# Fitting a minibinder to the strand edge of a universal stress protein

An exposed strand offers backbone hydrogen bonds to almost any partner, so recognition depends on suiting the side chains around it. On this nucleotide-binding UspA-family universal stress protein from Dehalogenimonas, those surroundings mix leucines, acidic helices and a loop bearing both charges. All structures and binding outcomes here were computed, and none was measured in an assay.

Target: MNKFHTILVPVAGRPEDEDALEMACQLARLSGDVKVIVTNIISIDRSLPLDAEVESEIAKSEAILARFENLAKKFGYPIETNLLQARLVAPAIVDEAVEQKADAIVIGSAYKTRFGEFSLGDVVPYILQHAPCRVILNHRPASL

Starting minibinder, 77 residues: QPIPGRRTVRLDLTVELPSARARKVIDRFWVPAAEVGPDDGDPGERERRLQALARRFLERQGVRSAPVRVRAVALPQ

Predicted starting complex, target first:
């Protein structure tokens, strides 16, 4: 069985992100001594400096990360939280995985459609195509 | 912006901002390959060039004196 050392869990506060965290915590517990990093990314408009602090966005993101910290306590596994800013969310997730030397990205998705066809949105396909490591997708089907 | 017929290199950067609430900033930018320089055997000189390019980019983005990690991504064919 391959061991994990660092698992990255990108979150935006959606219900499927909570499923992803639960899965990541379970995987980490099985391997032992695994760092689970939960990251939230604020997209900064190009009209602003890269390090601009938009109070409403910062407060919203801090609340998301605090909620996920509490959820991880319920799942019984400690996590680290990161708050990042970037111009583009999906490339930033990939770059953070490189920076953290993550050996897995655990991401959540839920059933949705665009133009009448099933869609994973834009972020998940980018990560699947460009990740520097294993990607584990936890998908909520339409029945849930 | 790419110029037709001119080779470019993508640089990925990370800035740590310990006193900010969003303590990490991540971005990418492209430069002409000539500005990175040739693949020579001096990694110290290459690192200095990358740092100078990243600092100039960040100054234009309104980010001043900040430590940066920067790397060049393999060039497309």
């Amino acid at each position: 069985m391959n061991k994990f050392h660092t698992i990255l869990v990108p979150v935006a506060g959606r219900p499927e992100d909570e499923d992803a965290l639960e899965m990541a915590c379970q995987l980490a517990r099985l391997s032992g001594d695994v760092k689970v990093i939960v990251t939230n990314i604020i997209s900064i408009d190009r009209s602003l400096p890269l390090d601009a602090e938009v109070e409403s966005e910062i407060a919203k993101s801090e609340a998301i990360l605090a909620r996920f910290e509490n959820l991880a306590k319920k799942f019984g596994y400690p996590i680290e939280t990161n708050l990042l800013q970037a111009r583009l969310v999906a490339p930033a997730i990939v770059d953070e995985a490189v920076e953290q030397k993550a050996d897995a990205i655990v991401i959540g998705s839920a059933y949705k459609t665009r133009f009448g066809e099933f869609s994973l949105g834009d972020v998940v396909p980018y990560i699947l195509q460009h990740a520097p490591c294993r990607v584990i997708l936890n998908h909520r089907p339409a029945s849930l | 912006q790419p110029i037709p017929g001119r080779r470019t290199v993508r640089l990925d950067l990370t800035v740590e901002l310990p006193s900010a609430r969003a303590r990490k900033v991540i971005d990418r930018f492209w430069v002409p390959a000539a500005e990175v320089g040739p693949d020579d055997g001096d990694p110290g000189e290459r690192e200095r060039r990358l740092q100078a390019l990243a600092r100039r980019f960040l100054e234009r983005q309104g980010v001043r004196s900040a430590p940066v990690r920067v790397r060049a991504v393999a060039l497309p064919q």

The binder began with its second strand paired against target L83 and Q85. Each design was built on the best so far, called the parent sequence. Target residues are labelled as such; all others are the binder's.

## Design 1: R23M+G62R

R23, on the second strand, made a backbone bond with target L83, while loop residue G62 grazed target P49 and D51. With both swaps in place, the target was predicted to be engaged better, and this became the parent sequence. M23 packed against target L83 and Q85, and R62 hydrogen-bonded to the backbone of target R46, S47 and L48. Either added packing or a tethered loop could explain the gain.

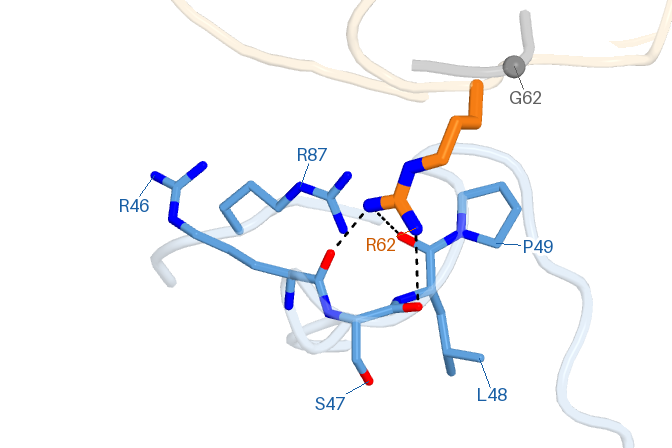
G62R beside target R46, S47, L48, P49 and R87, with the old side chain gray, the new orange and the target blue. Each close-up shows one of several predicted models, with close polar atoms joined by dashes; the discussion ignores those that don't recur across predictions.

## Design 2: Q61E+R62G

Q61, on the helix, touched target L50 and hydrogen-bonded to target R87, while R62 held the target loop. This binder was expected to track the parent sequence closely, and it was not adopted. E61 formed a salt bridge with target R87, perhaps offsetting the loop bonds that glycine gave up.

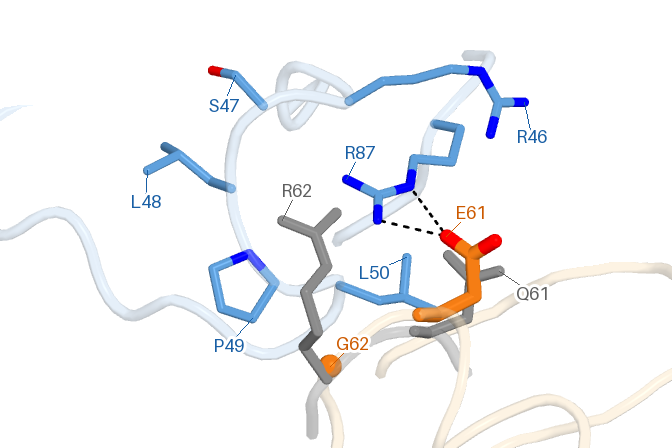
Q61E+R62G near target R46, S47, L48, P49, L50 and R87.

## Design 3: R28K+R62K

R28, on the second strand, touched target P91, D95 and Y126, and R62 bonded to the target loop. Predicted binding after the swaps was far weaker, with no reliable placement. Lysine keeps the charge but lacks arginine's branched hydrogen-bonding tip, which may have mattered at either site.

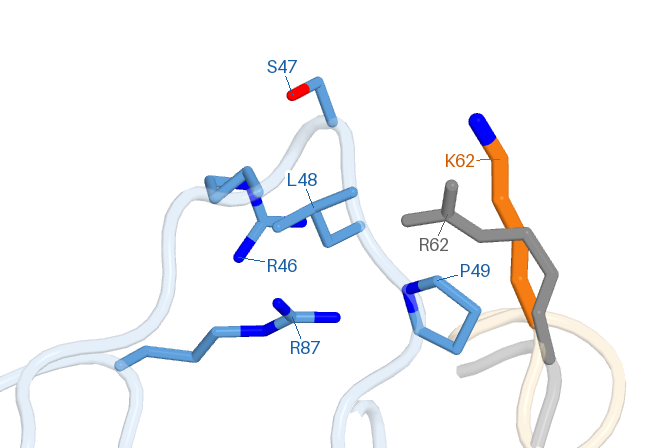
R62K near target R46, S47, L48, P49 and R87.

## Design 4: R21F+R28K

R21, on the second strand, formed salt bridges with target E55 and E62, as R28 did with target D95. In this variant, the modelled hold was much weaker and the pose uncertain. Phenylalanine cannot pair with acids, although R28K, shared with design 3, was equally suspect.

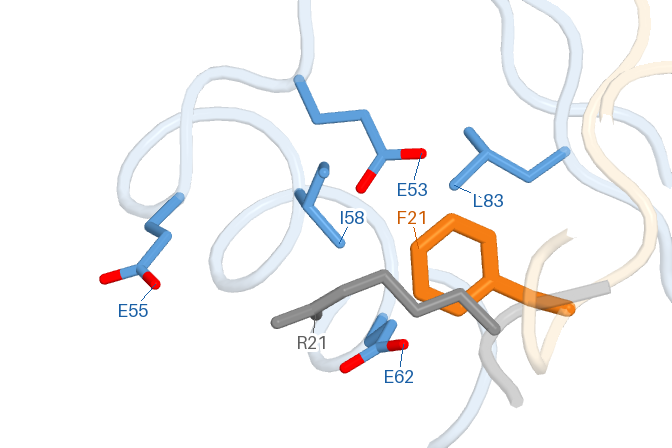
R21F near target E53, E55, I58, E62 and L83.

## Design 5: K24F+R62N

K24 paired with the target strand and reached target E96, while R62 contacted the target loop. With these swaps, computed engagement was far worse, and no dependable pose emerged. Losing the lysine's salt bridge and the arginine's reach plausibly contributed.

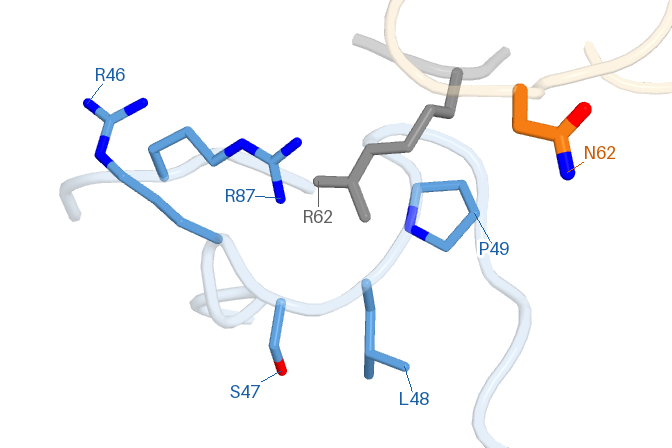
R62N, overlaid on the parent sequence's pose, near target R46, S47, L48, P49 and R87.

## Design 6: M23T+D27L

M23 lay against target L83 and Q85, and D27, further along the strand, only brushed target L50, R87 and D95. The variant was predicted to underperform the parent sequence badly and could not be placed with confidence. Threonine may have been too short, or leucine unsuited to charged neighbours.

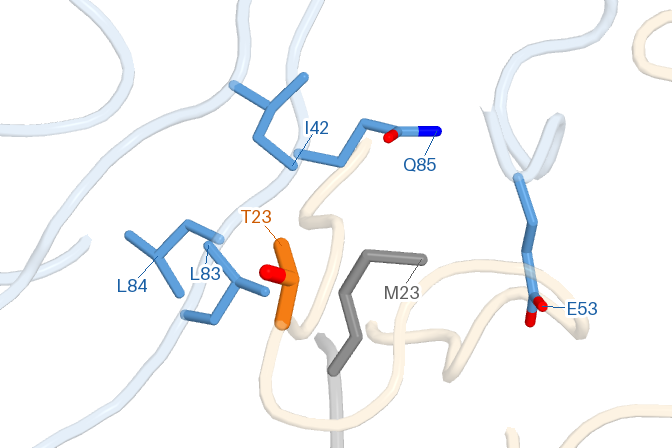
M23T, overlaid on the parent sequence's pose, near target I42, E53, L83, L84 and Q85.

## Design 7: R10Y+Q61W

R10, on the first strand, formed a salt bridge with target D95, and Q61 bonded to target L50 and R87. Modelled binding afterwards was far weaker. Y10 merely rested on target D95, and W61 made no lasting contact, suggesting that rings replaced these polar interactions poorly.

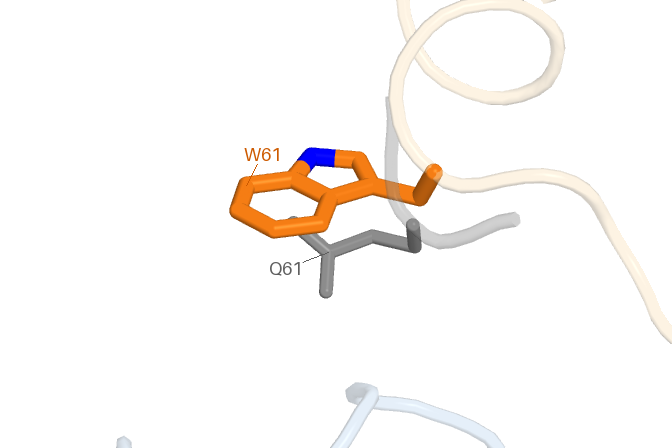
Q61W, with the old binder overlaid on the new pose and no target residue close enough to draw.

## Design 8: D12K+V63R

D12, on the first strand, sat near the like-charged target D95, and loop residue V63 packed on target D51. The variant's predicted hold was weaker. K12 gained a salt bridge with target E99, but R63 scarcely reached target D51, and R62 lost two bonds to the target loop. Those losses may have outweighed the better charge match.

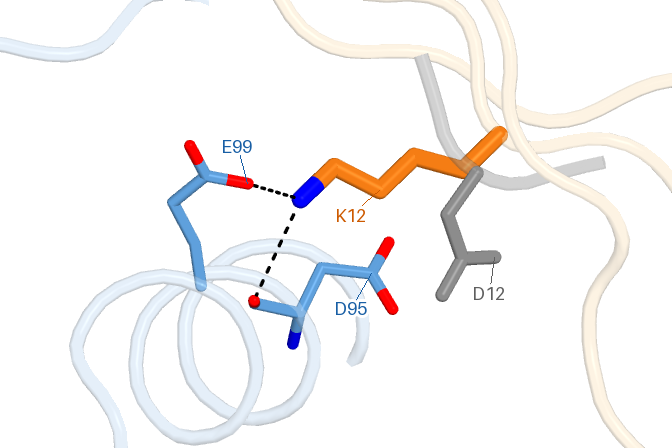
D12K near target D95 and E99.

## Design 9: R28Y+Q61D

R28 contacted target P91, D95 and Y126, while Q61 hydrogen-bonded to target R87. With both swaps, the target was predicted to be engaged far better, and this became the parent sequence. Y28 packed against target L88, P91 and D95, hydrogen-bonding to target D95 and the backbone of target P91 and A92. D61 formed a salt bridge with target R87. A ring with a polar tip and a complementary acid both seemed apt, though their contributions were not separated.

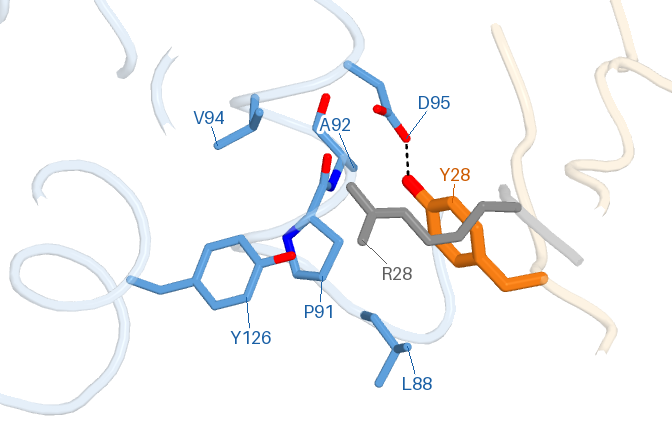
R28Y near target L88, P91, A92, V94, D95 and Y126.

## Design 10: R10P+L17S

On the first strand, R10 now paired with target D95 and E99, and L17 packed on target E53 and I58. This binder was expected to fall far short of the parent sequence, and its placement was uncertain. Proline removes a charge and a backbone donor, and serine offers little packing; either could have hurt.

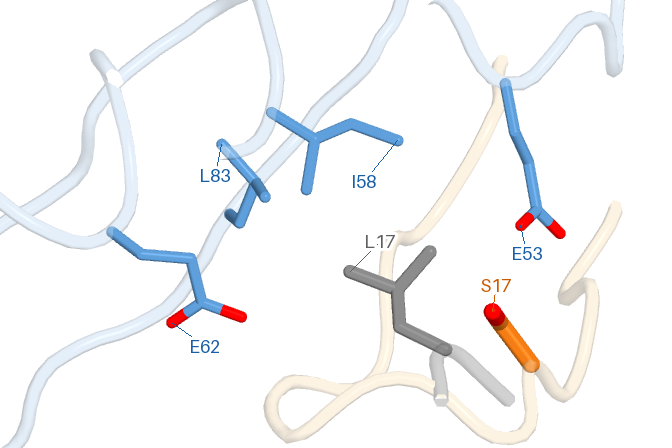
L17S, overlaid on the parent sequence's pose, near target E53, I58, E62 and L83.

## Design 11: V63N+R71Y

V63 touched target D51, and R71, on the third strand, formed a salt bridge with target E99. Computed binding after the swaps was much weaker, with no trustworthy pose. Losing that bridge or valine's packing may have been responsible.

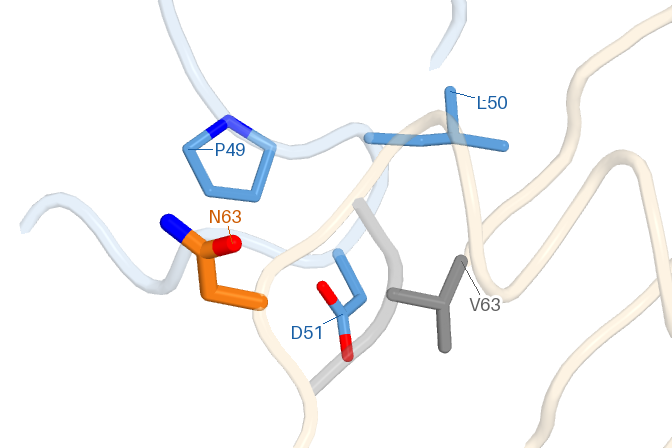
V63N, overlaid on the parent sequence's pose, near target P49, L50 and D51.

## Design 12: K24H+Y28R

K24 reached target E96, and Y28 nestled against target L88, P91 and D95. The variant's modelled hold was far weaker and its position unresolved. Histidine, shorter and mostly neutral, probably could not replace the salt bridge, while the return to arginine surrendered the ring.

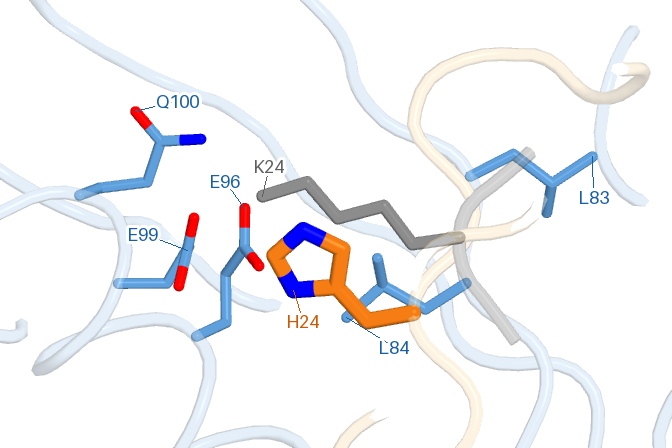
K24H near target L83, L84, E96, E99 and Q100.

## Design 13: P18L+R21K

Loop residue P18 skimmed target E53, while R21 contacted target E62, T81 and L83. With these swaps, predicted engagement was far worse, without a convincing pose. Leucine may have loosened the turn, or lysine may have failed to reproduce arginine's several contacts.

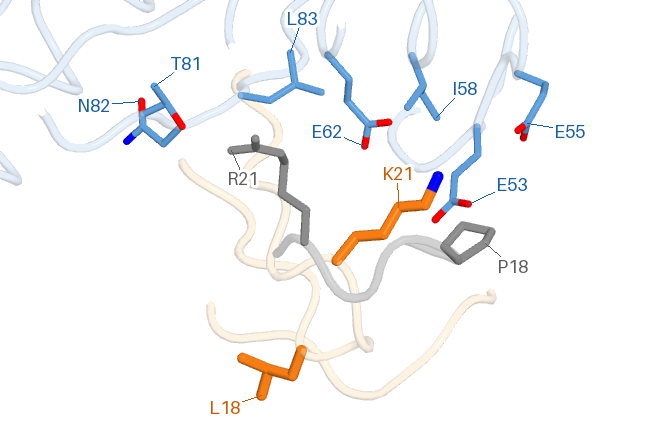
P18L+R21K near target E53, E55, I58, E62, T81, N82 and L83.

## Design 14: R21N+R71Y

R21 and R71 formed salt bridges with target E62 and E99, respectively. The binder was predicted to underperform the parent sequence severely, and no credible placement was found. Removing two positive charges facing acids was a likely cause.

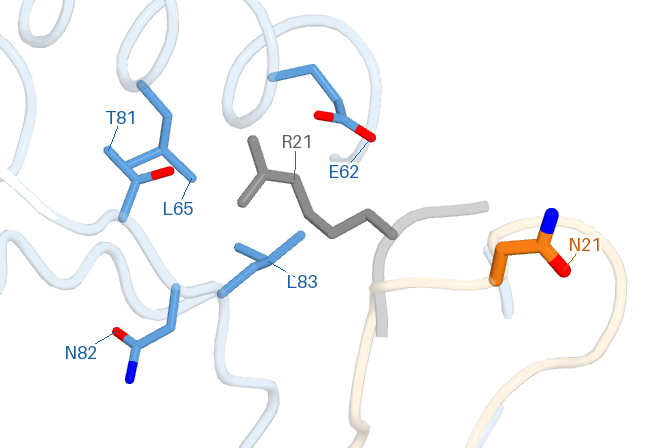
R21N, overlaid on the parent sequence's pose, near target E62, L65, T81, N82 and L83.

## Design 15: Y28L+R62S

Y28 packed and hydrogen-bonded around target P91, and R62 bonded to the target loop. Expected binding afterwards was far weaker, with the pose in doubt. Leucine lacks the hydroxyl and serine the reach, so both anchors may have suffered.

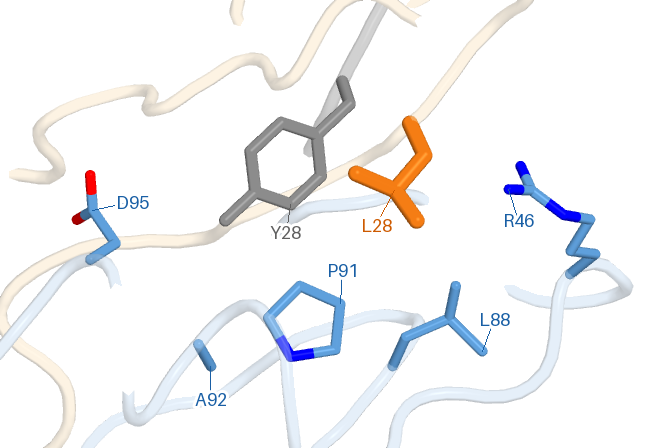
Y28L near target R46, L88, P91, A92 and D95.

## Design 16: A22G+V25E

On the second strand, A22 hardly met target L83, while V25 packed on target L50 and Q85. The variant's computed hold was much weaker, and it had no dependable pose. Glycine may have destabilised the strand, or glutamate clashed with nearby target D51.

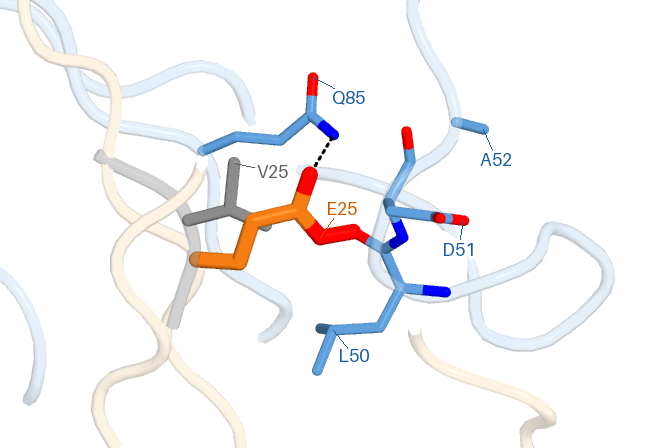
V25E near target L50, D51, A52 and Q85.

## Design 17: R10M+R62F

R10 paired with target D95 and E99, and R62 with the target loop's backbone. With both swaps, the target was predicted to be engaged far worse. M10 kept only packing on target D95, F62 made no stable contact, and D61 lost its backbone bond to target L50. Nonpolar side chains apparently could not stand in for the lost polar bonds.

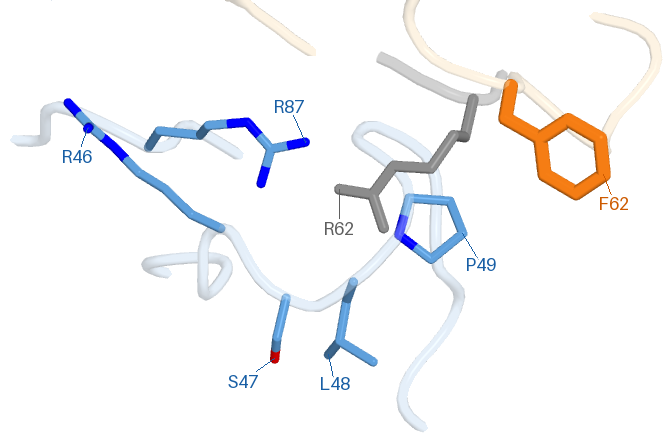
R62F near target R46, S47, L48, P49 and R87.

## Design 18: I26W+D27W

I26 packed on target L84 and paired with target Q85, while D27 now formed salt bridges with target R46 and R87. This binder was expected to trail the parent sequence by a wide margin. W26 touched more of the target helix, but W27 kept only target L50, and R10 lost target D95. The added bulk probably did not repay the missing salt bridges.

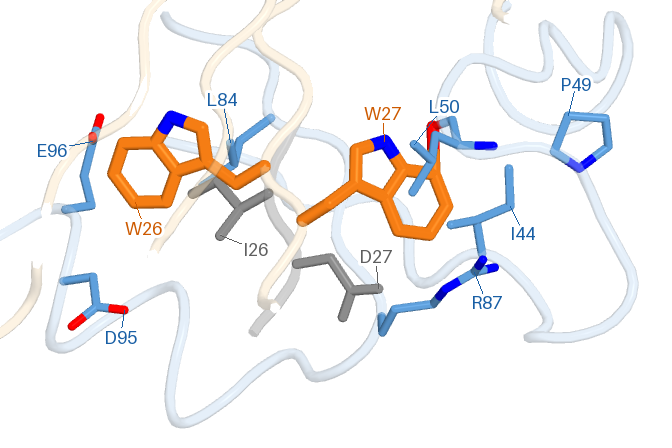
I26W+D27W near target I44, P49, L50, L84, R87, D95 and E96.

## What the target wants from a binder

Design 9, carrying R23M+R28Y+Q61D+G62R, was the best overall and was predicted to bind far better than the start, with a confidently modelled interface.

Final sequence: QPIPGRRTVRLDLTVELPSARAMKVIDYFWVPAAEVGPDDGDPGERERRLQALARRFLERDRVRSAPVRVRAVALPQ

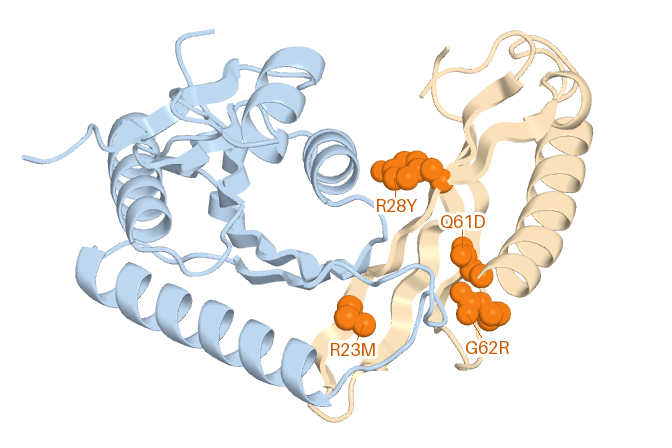
The final complex, with the target pale blue, the binder pale orange and the changed side chains as orange spheres.

Because swaps came in pairs, individual preferences remain inferences. The predictions favor a strand that pairs with target L83 and Q85 through K24 and I26, with moderately sized nonpolar side chains at 23, 25 and 26. At 28 they favor tyrosine, which can both pack and hydrogen-bond around target P91.

They also favor matched charges: arginines at 10 and 71 facing target D95 and E99, arginine at 21 facing target E62, lysine at 24 facing target E96, and aspartates at 27 and 61 facing target R87. Arginine at 62 suits the target loop's backbone, although glycine was tolerated alongside E61.

The predictions argue against trading salt bridges for hydrophobic bulk, putting glycine or acid at the strand's positions 22 and 25, and assuming that lysine can replace arginine.